Substitutions in a nanobody directed at an OmpA-like domain

The surface covered by this nanobody is largely helical, mixing charged and nonpolar side chains, with neighbouring loops and a short stretch of strand completing it. It belongs to an OmpA-like domain-containing protein from Candidatus Thiomargarita nelsonii. All structures and binding effects described here are inferred by computation, not observed.

Target: MALTLQPGTERQLEALVAVLINLPNLTVEIHGHTDIQPFAGFSLVESKKRNKILSDKRAATVADALNSRGIDKTRLKIYGHGQEQPLIPVNSPDAWAKNRRVEIKVK

Starting nanobody: QVQLVESGGGLVQPGGRLRLSCAASGFTSTNYVVQWYRQSPGTERELVAAITIDEGIADYGDSVKGRFTISRDNAKTTVYLEMNSLKPEDTATYYCSADYLLEDYWGRGTQVTVSS

This is the structural model for those sequences.
């Protein structure tokens, strides 16, 4: 089961928590992503490193939100992908907005 | 509600120093990054510095390396930007920002003016 989190994610997180409480054997993979926009004053290599950190943190904040709502951290696996796995691989503001995302996979 | 509030801006002479503060509230996790951006009229917003709240890992734009220091005080939930050796080209509105739960949060900004 897969889910892409939307801005203002509170309702999605509450619904996910309800499922995970009722099905205690499921684990959750949390996949963070960024867009490919470079940071001014940073090289391409530096921008990729920064985006890897941002994607890790984006996934971790979702994991913490689930944990604070009662989901054990041992059920939560975090993956940061930086800019390397775009949902829409084009250079446009709309594509960038969609690429900045968290995907949830429940196993 | 998540909120970021900047303070500490002002007028300073070239070679001077200032410390900006970004007071953060409403976050329920420490797994986020606080960023300082700056913007002058007619220019694109520029990333100045960033810090991971948990680890304290800092990163800086080329134009401020060696002159600016970003730090955090997690007990006060505040991020600081210590600006030394200020130059007229550092004149800008400075914003703190964070990405949290897929929302971009921005402060309203604080003005820094470096002039004789």
């Amino acid at each position: 089961m897969a889910l892409t989190l939307q801005p203002g994610t509170e309702r999605q997180l509450e619904a996910l928590v309800a499922v995970l409480i009722n099905l205690p054997n499921l684990t959750v993979e949390i996949h963070g992503h960024t867009d490919i926009q470079p940071f001014a004053g940073f090289s391409l290599v530096e921008s990729k490193k920064r985006n890897k950190i941002l994607s890790d943190k984006r996934a971790a904040t979702v994991a913490d939100a689930l944990n604070s709502r009662g989901i054990d951290k041992t059920r939560l696996k975090i993956y940061g992908h930086g800019q390397e796995q775009p949902l829409i691989p084009v250079n446009s503001p709309d594509a960038w907005a969609k690429n900045r995302r968290v995907e949830i996979k429940v196993k | 509600q998540v909120q970021l509030v900047e303070s500490g801006g002002g007028l300073v002479q070239p070679g001077g120093r200032l410390r900006l503060s970004c007071a953060a509230s409403g976050f329920t996790s420490t797994n986020y990054v606080v960023q300082w951006y700056r913007q002058s009229p007619g220019t694109e917003r520029e990333l100045v510095a960033a810090i991971t709240i948990d680890e304290g890992i800092a990163d800086y734009g080329d134009s401020v390396k060696g002159r600016f220091t970003i730090s955090r005080d997690n007990a006060k939930t505040t991020v600081y930007l210590e600006m030394n050796s200020l130059k007229p080209e550092d004149t800008a509105t400075y914003y703190c920002s964070a990405d949290y739960l897929l929302e971009d949060y921005w402060g309203r900004g604080t003005q820094v003016t470096v002039s004789s």

Residues are numbered sequentially along each chain, not by an antibody scheme. Initially, the binder's CDR1 reaches target Asp64, Lys57 and Arg50, CDR2 meets Lys57 and Phe42, and CDR3 lies against Arg58, Thr61 and the N-terminal loop. Substituted residues always belong to the binder. Each mutant is built on, and compared with, the best design so far, called the current lead.

The first mutant, Asp99 to Glu in CDR3, comes out ahead in the prediction. Both acids form a salt bridge with target Arg58, so the longer side chain may simply reach it more comfortably. Elsewhere, binder Asp62 gains contact with target Gly41, while binder Leu102 leaves target Thr9. This mutant becomes the current lead.

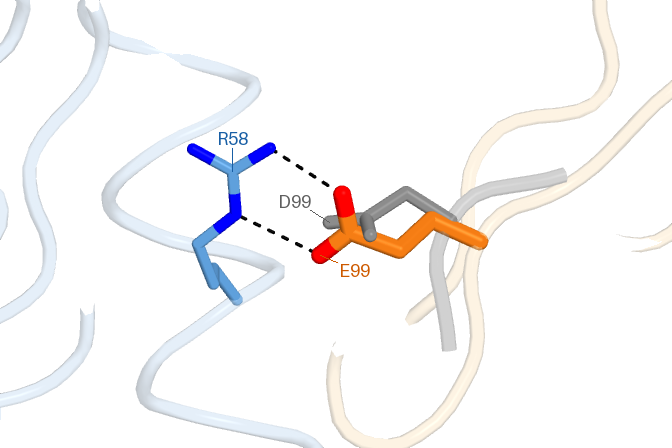
Asp99 to Glu beside target Arg58, with the old side chain gray, the new one orange and target residues blue. These views use one predicted model apiece and draw its polar contacts as dashes; a bond that most other predictions lack is treated as absent in the text.

Combining Ser29 to Tyr, Thr52 to Val, Asp59 to His and Leu101 to Thr has a strongly negative predicted effect. The original residues hydrogen-bond to target Asp64 and touch Lys57, Phe42, Thr61 and Val62. The mutant cannot be placed reliably, and no single substitution can be blamed.

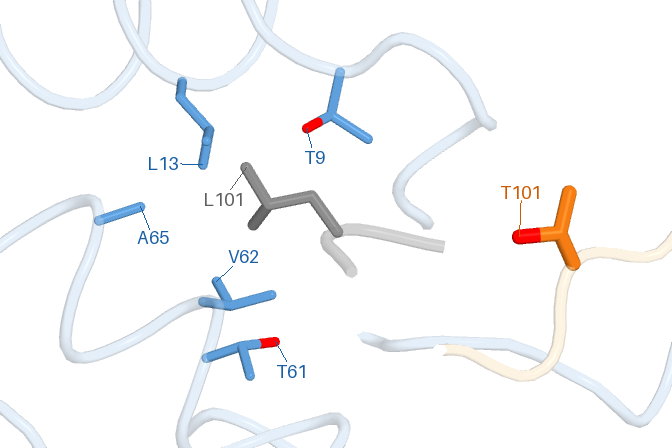
Leu101 to Thr, overlaid on the earlier design's pose, near target Thr61, Val62 and Ala65.

With Asn31 to Lys, Thr52 to Trp, Glu55 to Asn and Glu99 to Ser, the design falls far behind in the prediction. Its position on the target is uncertain. Removing the acids paired with target Lys57 and Arg58, while adding positive charge, plausibly suits this basic stretch poorly.

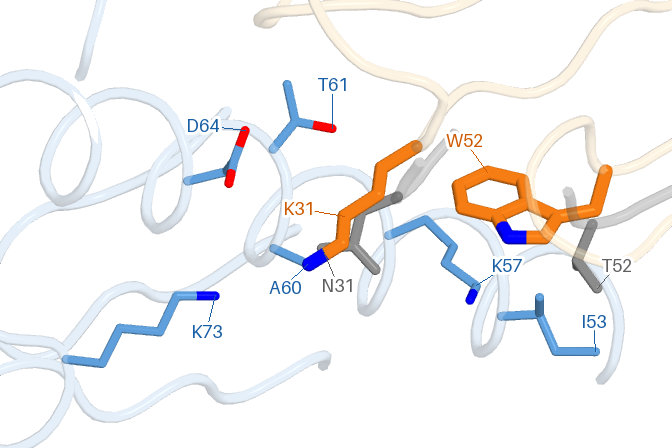
Asn31 to Lys and Thr52 to Trp near target Ile53, Lys57, Ala60 and Asp64.

For Leu101 to Tyr alone, the predicted effect is negative. Leucine rests against target Thr61 and Val62, and tyrosine extends to Leu13 and Ala65 as well, while binder Leu102 picks up target Pro7. Broader contact does not help, perhaps because the rigid ring fits this patch less well.

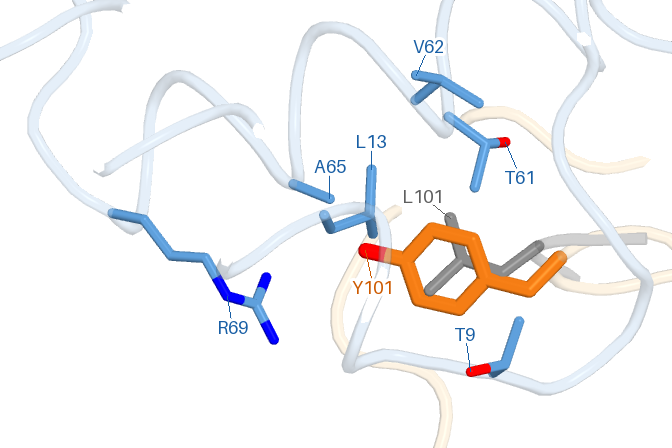
Leu101 to Tyr among target Leu13, Thr61, Val62 and Ala65.

Tyr32 to Leu, in CDR1, comes out ahead in the prediction. Tyrosine only grazes target Lys57, and leucine grazes Lys57 and Thr61, so the contacts do not explain the gain. Leu32 joins Glu99 in the current lead.

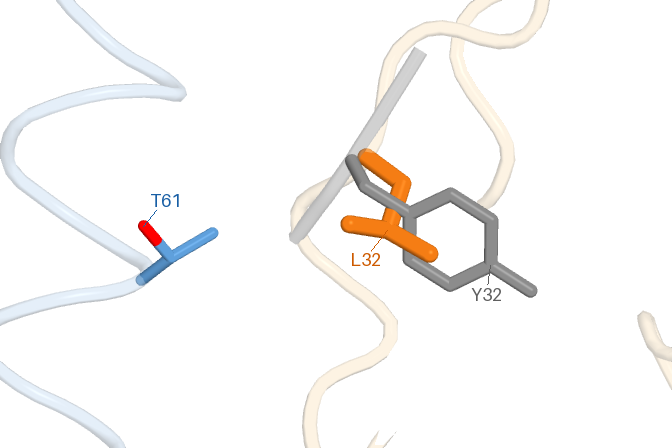
Tyr32 to Leu near target Thr61.

Changing Leu101 to Ile puts the mutant behind in the prediction. In the current lead, this leucine now touches target Leu13, Thr61, Val62 and Ala65. Isoleucine gains a backbone hydrogen bond to Thr61 but loses Leu13 and Val62. Together with the tyrosine result, this suggests that shape matters here beyond hydrophobicity.

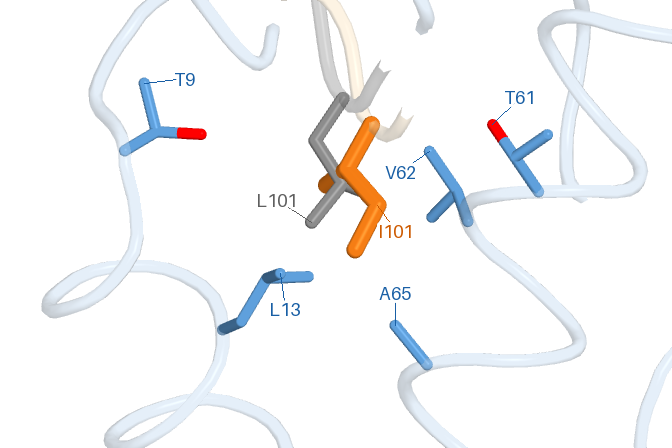
Leu101 to Ile among target Leu13, Thr61, Val62 and Ala65.

A mutant carrying Thr28 to Ile, Leu32 to Tyr, Thr52 to Ile and Glu55 to Gln lands far behind in the prediction, without a dependable binding geometry. It reverses the gain at position 32 and neutralizes the salt-bridge partner of target Lys57, although these effects cannot be separated from the others.

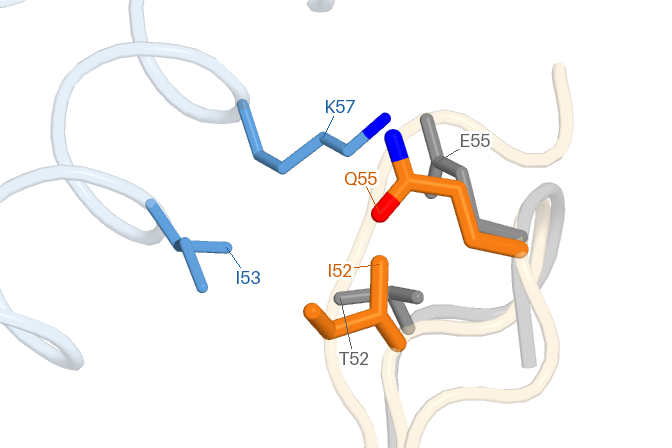
Thr52 to Ile and Glu55 to Gln near target Ile53 and Lys57.

The predicted effect of Asp54 to Tyr, in CDR2, is negative. Aspartate sits at the fringe of target Lys57, whereas tyrosine finds no lasting contact, and binder Leu101 loses target Thr61. Even a loosely placed acid may be useful near this lysine.

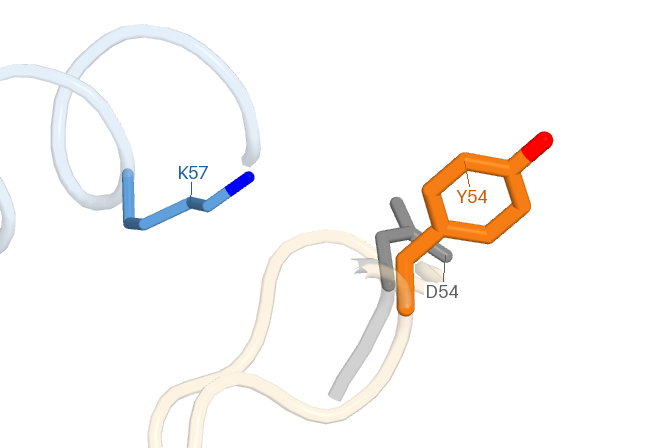
Asp54 to Tyr near target Lys57.

Together, Ser29 to Arg, Leu32 to Trp, Val33 to Asp and Leu101 to Tyr leave the design far behind in the prediction. No trustworthy complex emerges. The set removes the serine that hydrogen-bonds to target Asp64, puts a charge where valine meets Lys57, and includes a tyrosine already unfavorable alone.

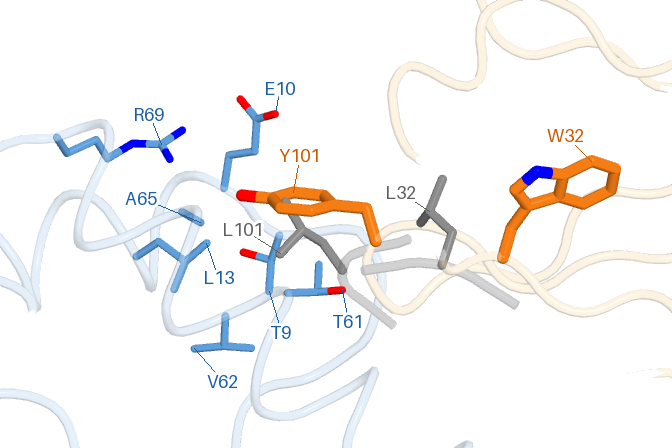
Leu101 to Tyr and Leu32 to Trp near target Leu13, Thr61, Val62 and Ala65.

Glu103 to Arg, in CDR3, comes out about level in the prediction. Glutamate lies against target Pro7 and hydrogen-bonds to the backbone of Gly8, while arginine only brushes them. These contacts appear dispensable, and the current lead stays unchanged.

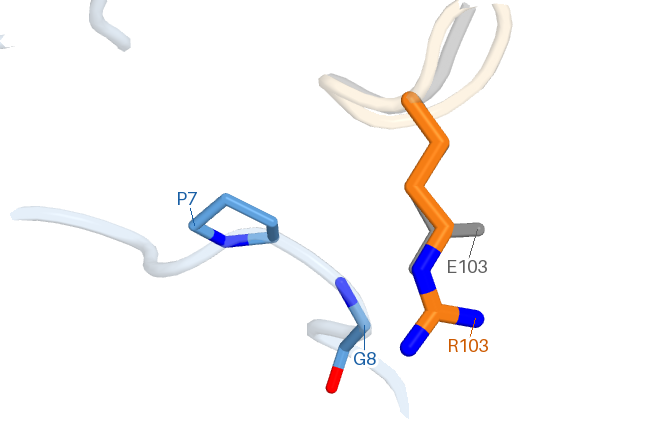
Glu103 to Arg beside target Pro7 and Gly8.

For Thr28 to Lys, the predicted effect is essentially neutral. Threonine has no stable target contact, and lysine just reaches target Asp64. A salt bridge that the current lead makes between binder Asp59 and target Arg50 is lost. The substitution is not adopted.

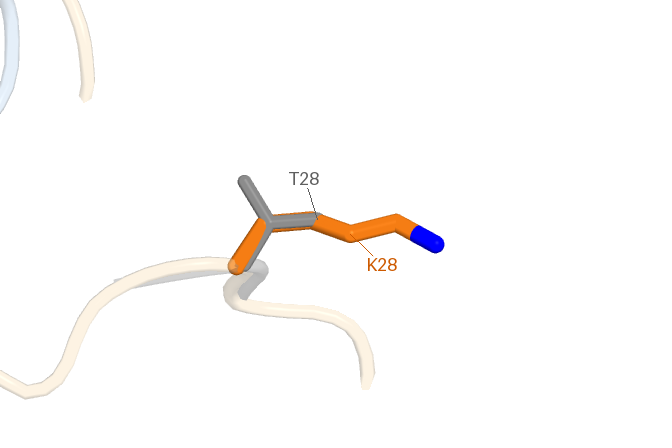
Thr28 to Lys, with no target residue near enough to be drawn.

Introducing Thr30 to Asp, Val34 to Met, Thr52 to Ile and Glu103 to Pro has a large negative predicted effect, and the placement becomes unreliable. Thr30 and Val34 make no consistent target contact, whereas Thr52 touches target Lys57. Every mutant altering Thr52 fares very poorly, but none alters it alone. Proline could also distort CDR3.

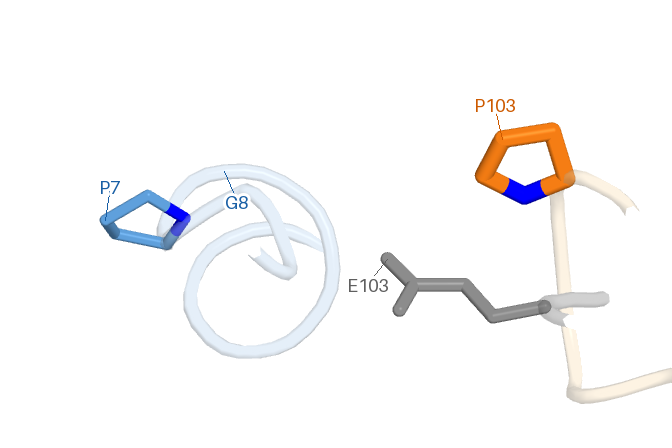
Glu103 to Pro beside target Pro7 and Gly8.

The combination of Thr28 to Lys, Val33 to Met, Ala50 to Gly and Glu103 to Arg comes out ahead in the prediction. Where valine touches target Lys57, methionine settles against Ile53 and Leu54, a reasonable match for its flexible, nonpolar chain. Gly50, like alanine, only skims target Arg50, and binder Leu101 loses target Leu13. Lys28 and Arg103 again make marginal contact and are each neutral alone, which points toward Met33 or Gly50 without isolating either. All four substitutions enter the current lead.

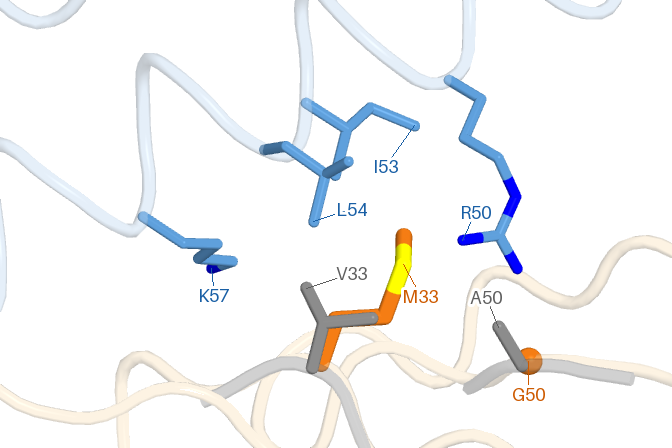
Val33 to Met and Ala50 to Gly near target Arg50, Ile53, Leu54 and Lys57.

Asp59 to Trp, in CDR2, falls behind in the prediction. Aspartate touches target Phe42 and forms a salt bridge with Arg50; tryptophan contacts both but cannot pair charges. Binder Met33 gains target Lys57, but binder Leu47 loses Arg50 and binder Lys65 loses its salt bridge to target Glu46. The bulky ring probably costs more in electrostatics than it returns in packing.

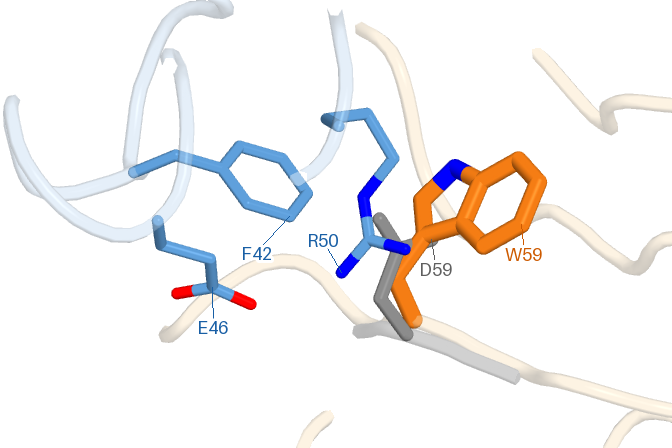
Asp59 to Trp among target Phe42, Glu46 and Arg50.

Gln35 to Glu leaves the prediction about where it was. Glutamine's hydrogen bond and packing with target Arg50 give way to a salt bridge. Binder Asp59 already pairs with that arginine, so another acid may add little. The current lead keeps glutamine.

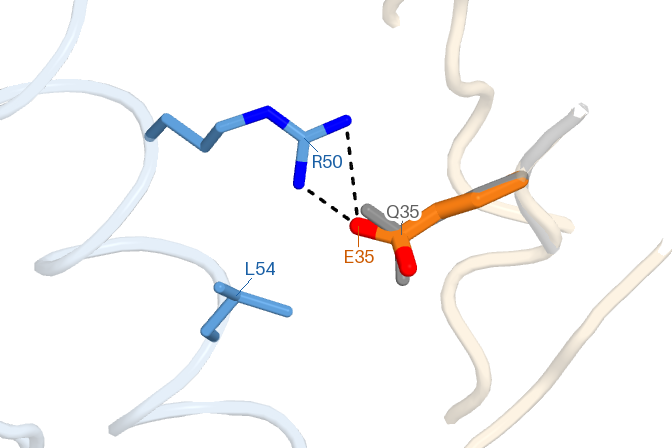
Gln35 to Glu near target Arg50 and Leu54.

The predicted effect of Asn31 to Tyr, Tyr100 to Asn, Leu101 to Trp and Leu102 to Asp is strongly negative, with no well-defined complex. The set removes the asparagine bonded to target Asp64 and rewrites the hydrophobic part of CDR3. Placing a charge where Leu102 nestles among target Leu5, Pro7, Arg58, Arg101 and Val102 may be costly, though this is not tested separately.

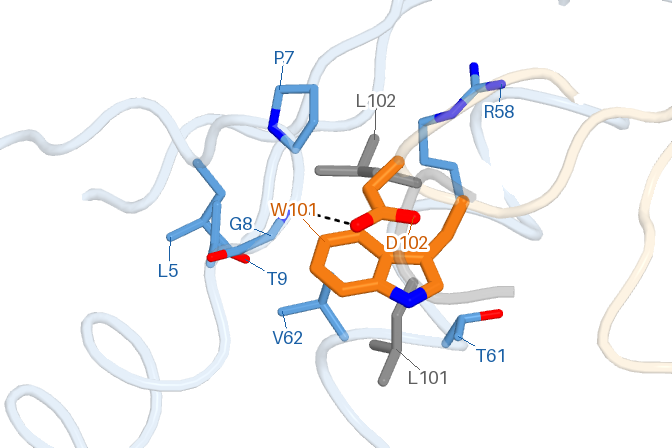
Leu101 to Trp and Leu102 to Asp near target Leu5, Pro7, Arg58, Thr61 and Val62.

The best design overall carries Thr28 to Lys, Tyr32 to Leu, Val33 to Met, Ala50 to Gly, Asp99 to Glu and Glu103 to Arg. It comes out far ahead of the starting nanobody in the prediction, with a confidently modelled interface.

Final nanobody: QVQLVESGGGLVQPGGRLRLSCAASGFKSTNLMVQWYRQSPGTERELVAGITIDEGIADYGDSVKGRFTISRDNAKTTVYLEMNSLKPEDTATYYCSAEYLLRDYWGRGTQVTVSS

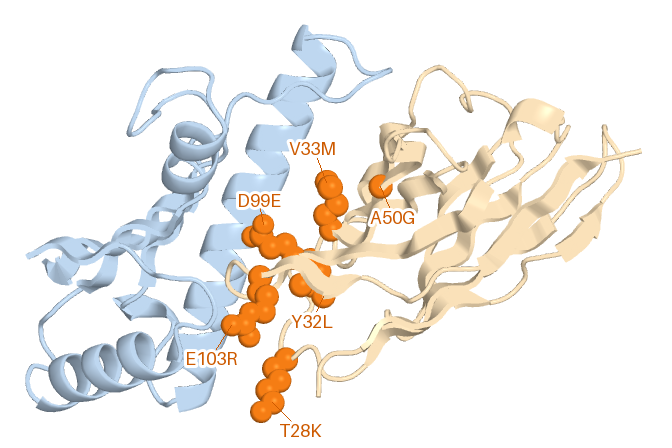
The final complex, with the target pale blue, the binder pale orange and side chains that differ from the start as orange spheres.

For this target, the predictions favor acids facing its basic residues: binder Asp59 at Arg50, Glu55 at Lys57 and Glu99, preferred to aspartate, at Arg58. Binder Lys65 pairs with target Glu46. Compact polar side chains at Ser29 and Asn31 hydrogen-bond to target Asp64, and either glutamine or glutamate serves at position 35.

Nonpolar contact comes from binder Leu47 at target Phe39 and Phe42, Met33 at Ile53 and Leu54, Tyr100 and Leu101 at Thr61, and Leu102 between the N-terminal loop and the strand. Leucine is preferred to tyrosine at position 32, and to both tyrosine and isoleucine at 101, while positions 28 and 103 tolerate a basic residue. The predictions disfavor aromatic replacements for Asp54 or Asp59, and replacing several established contacts at once.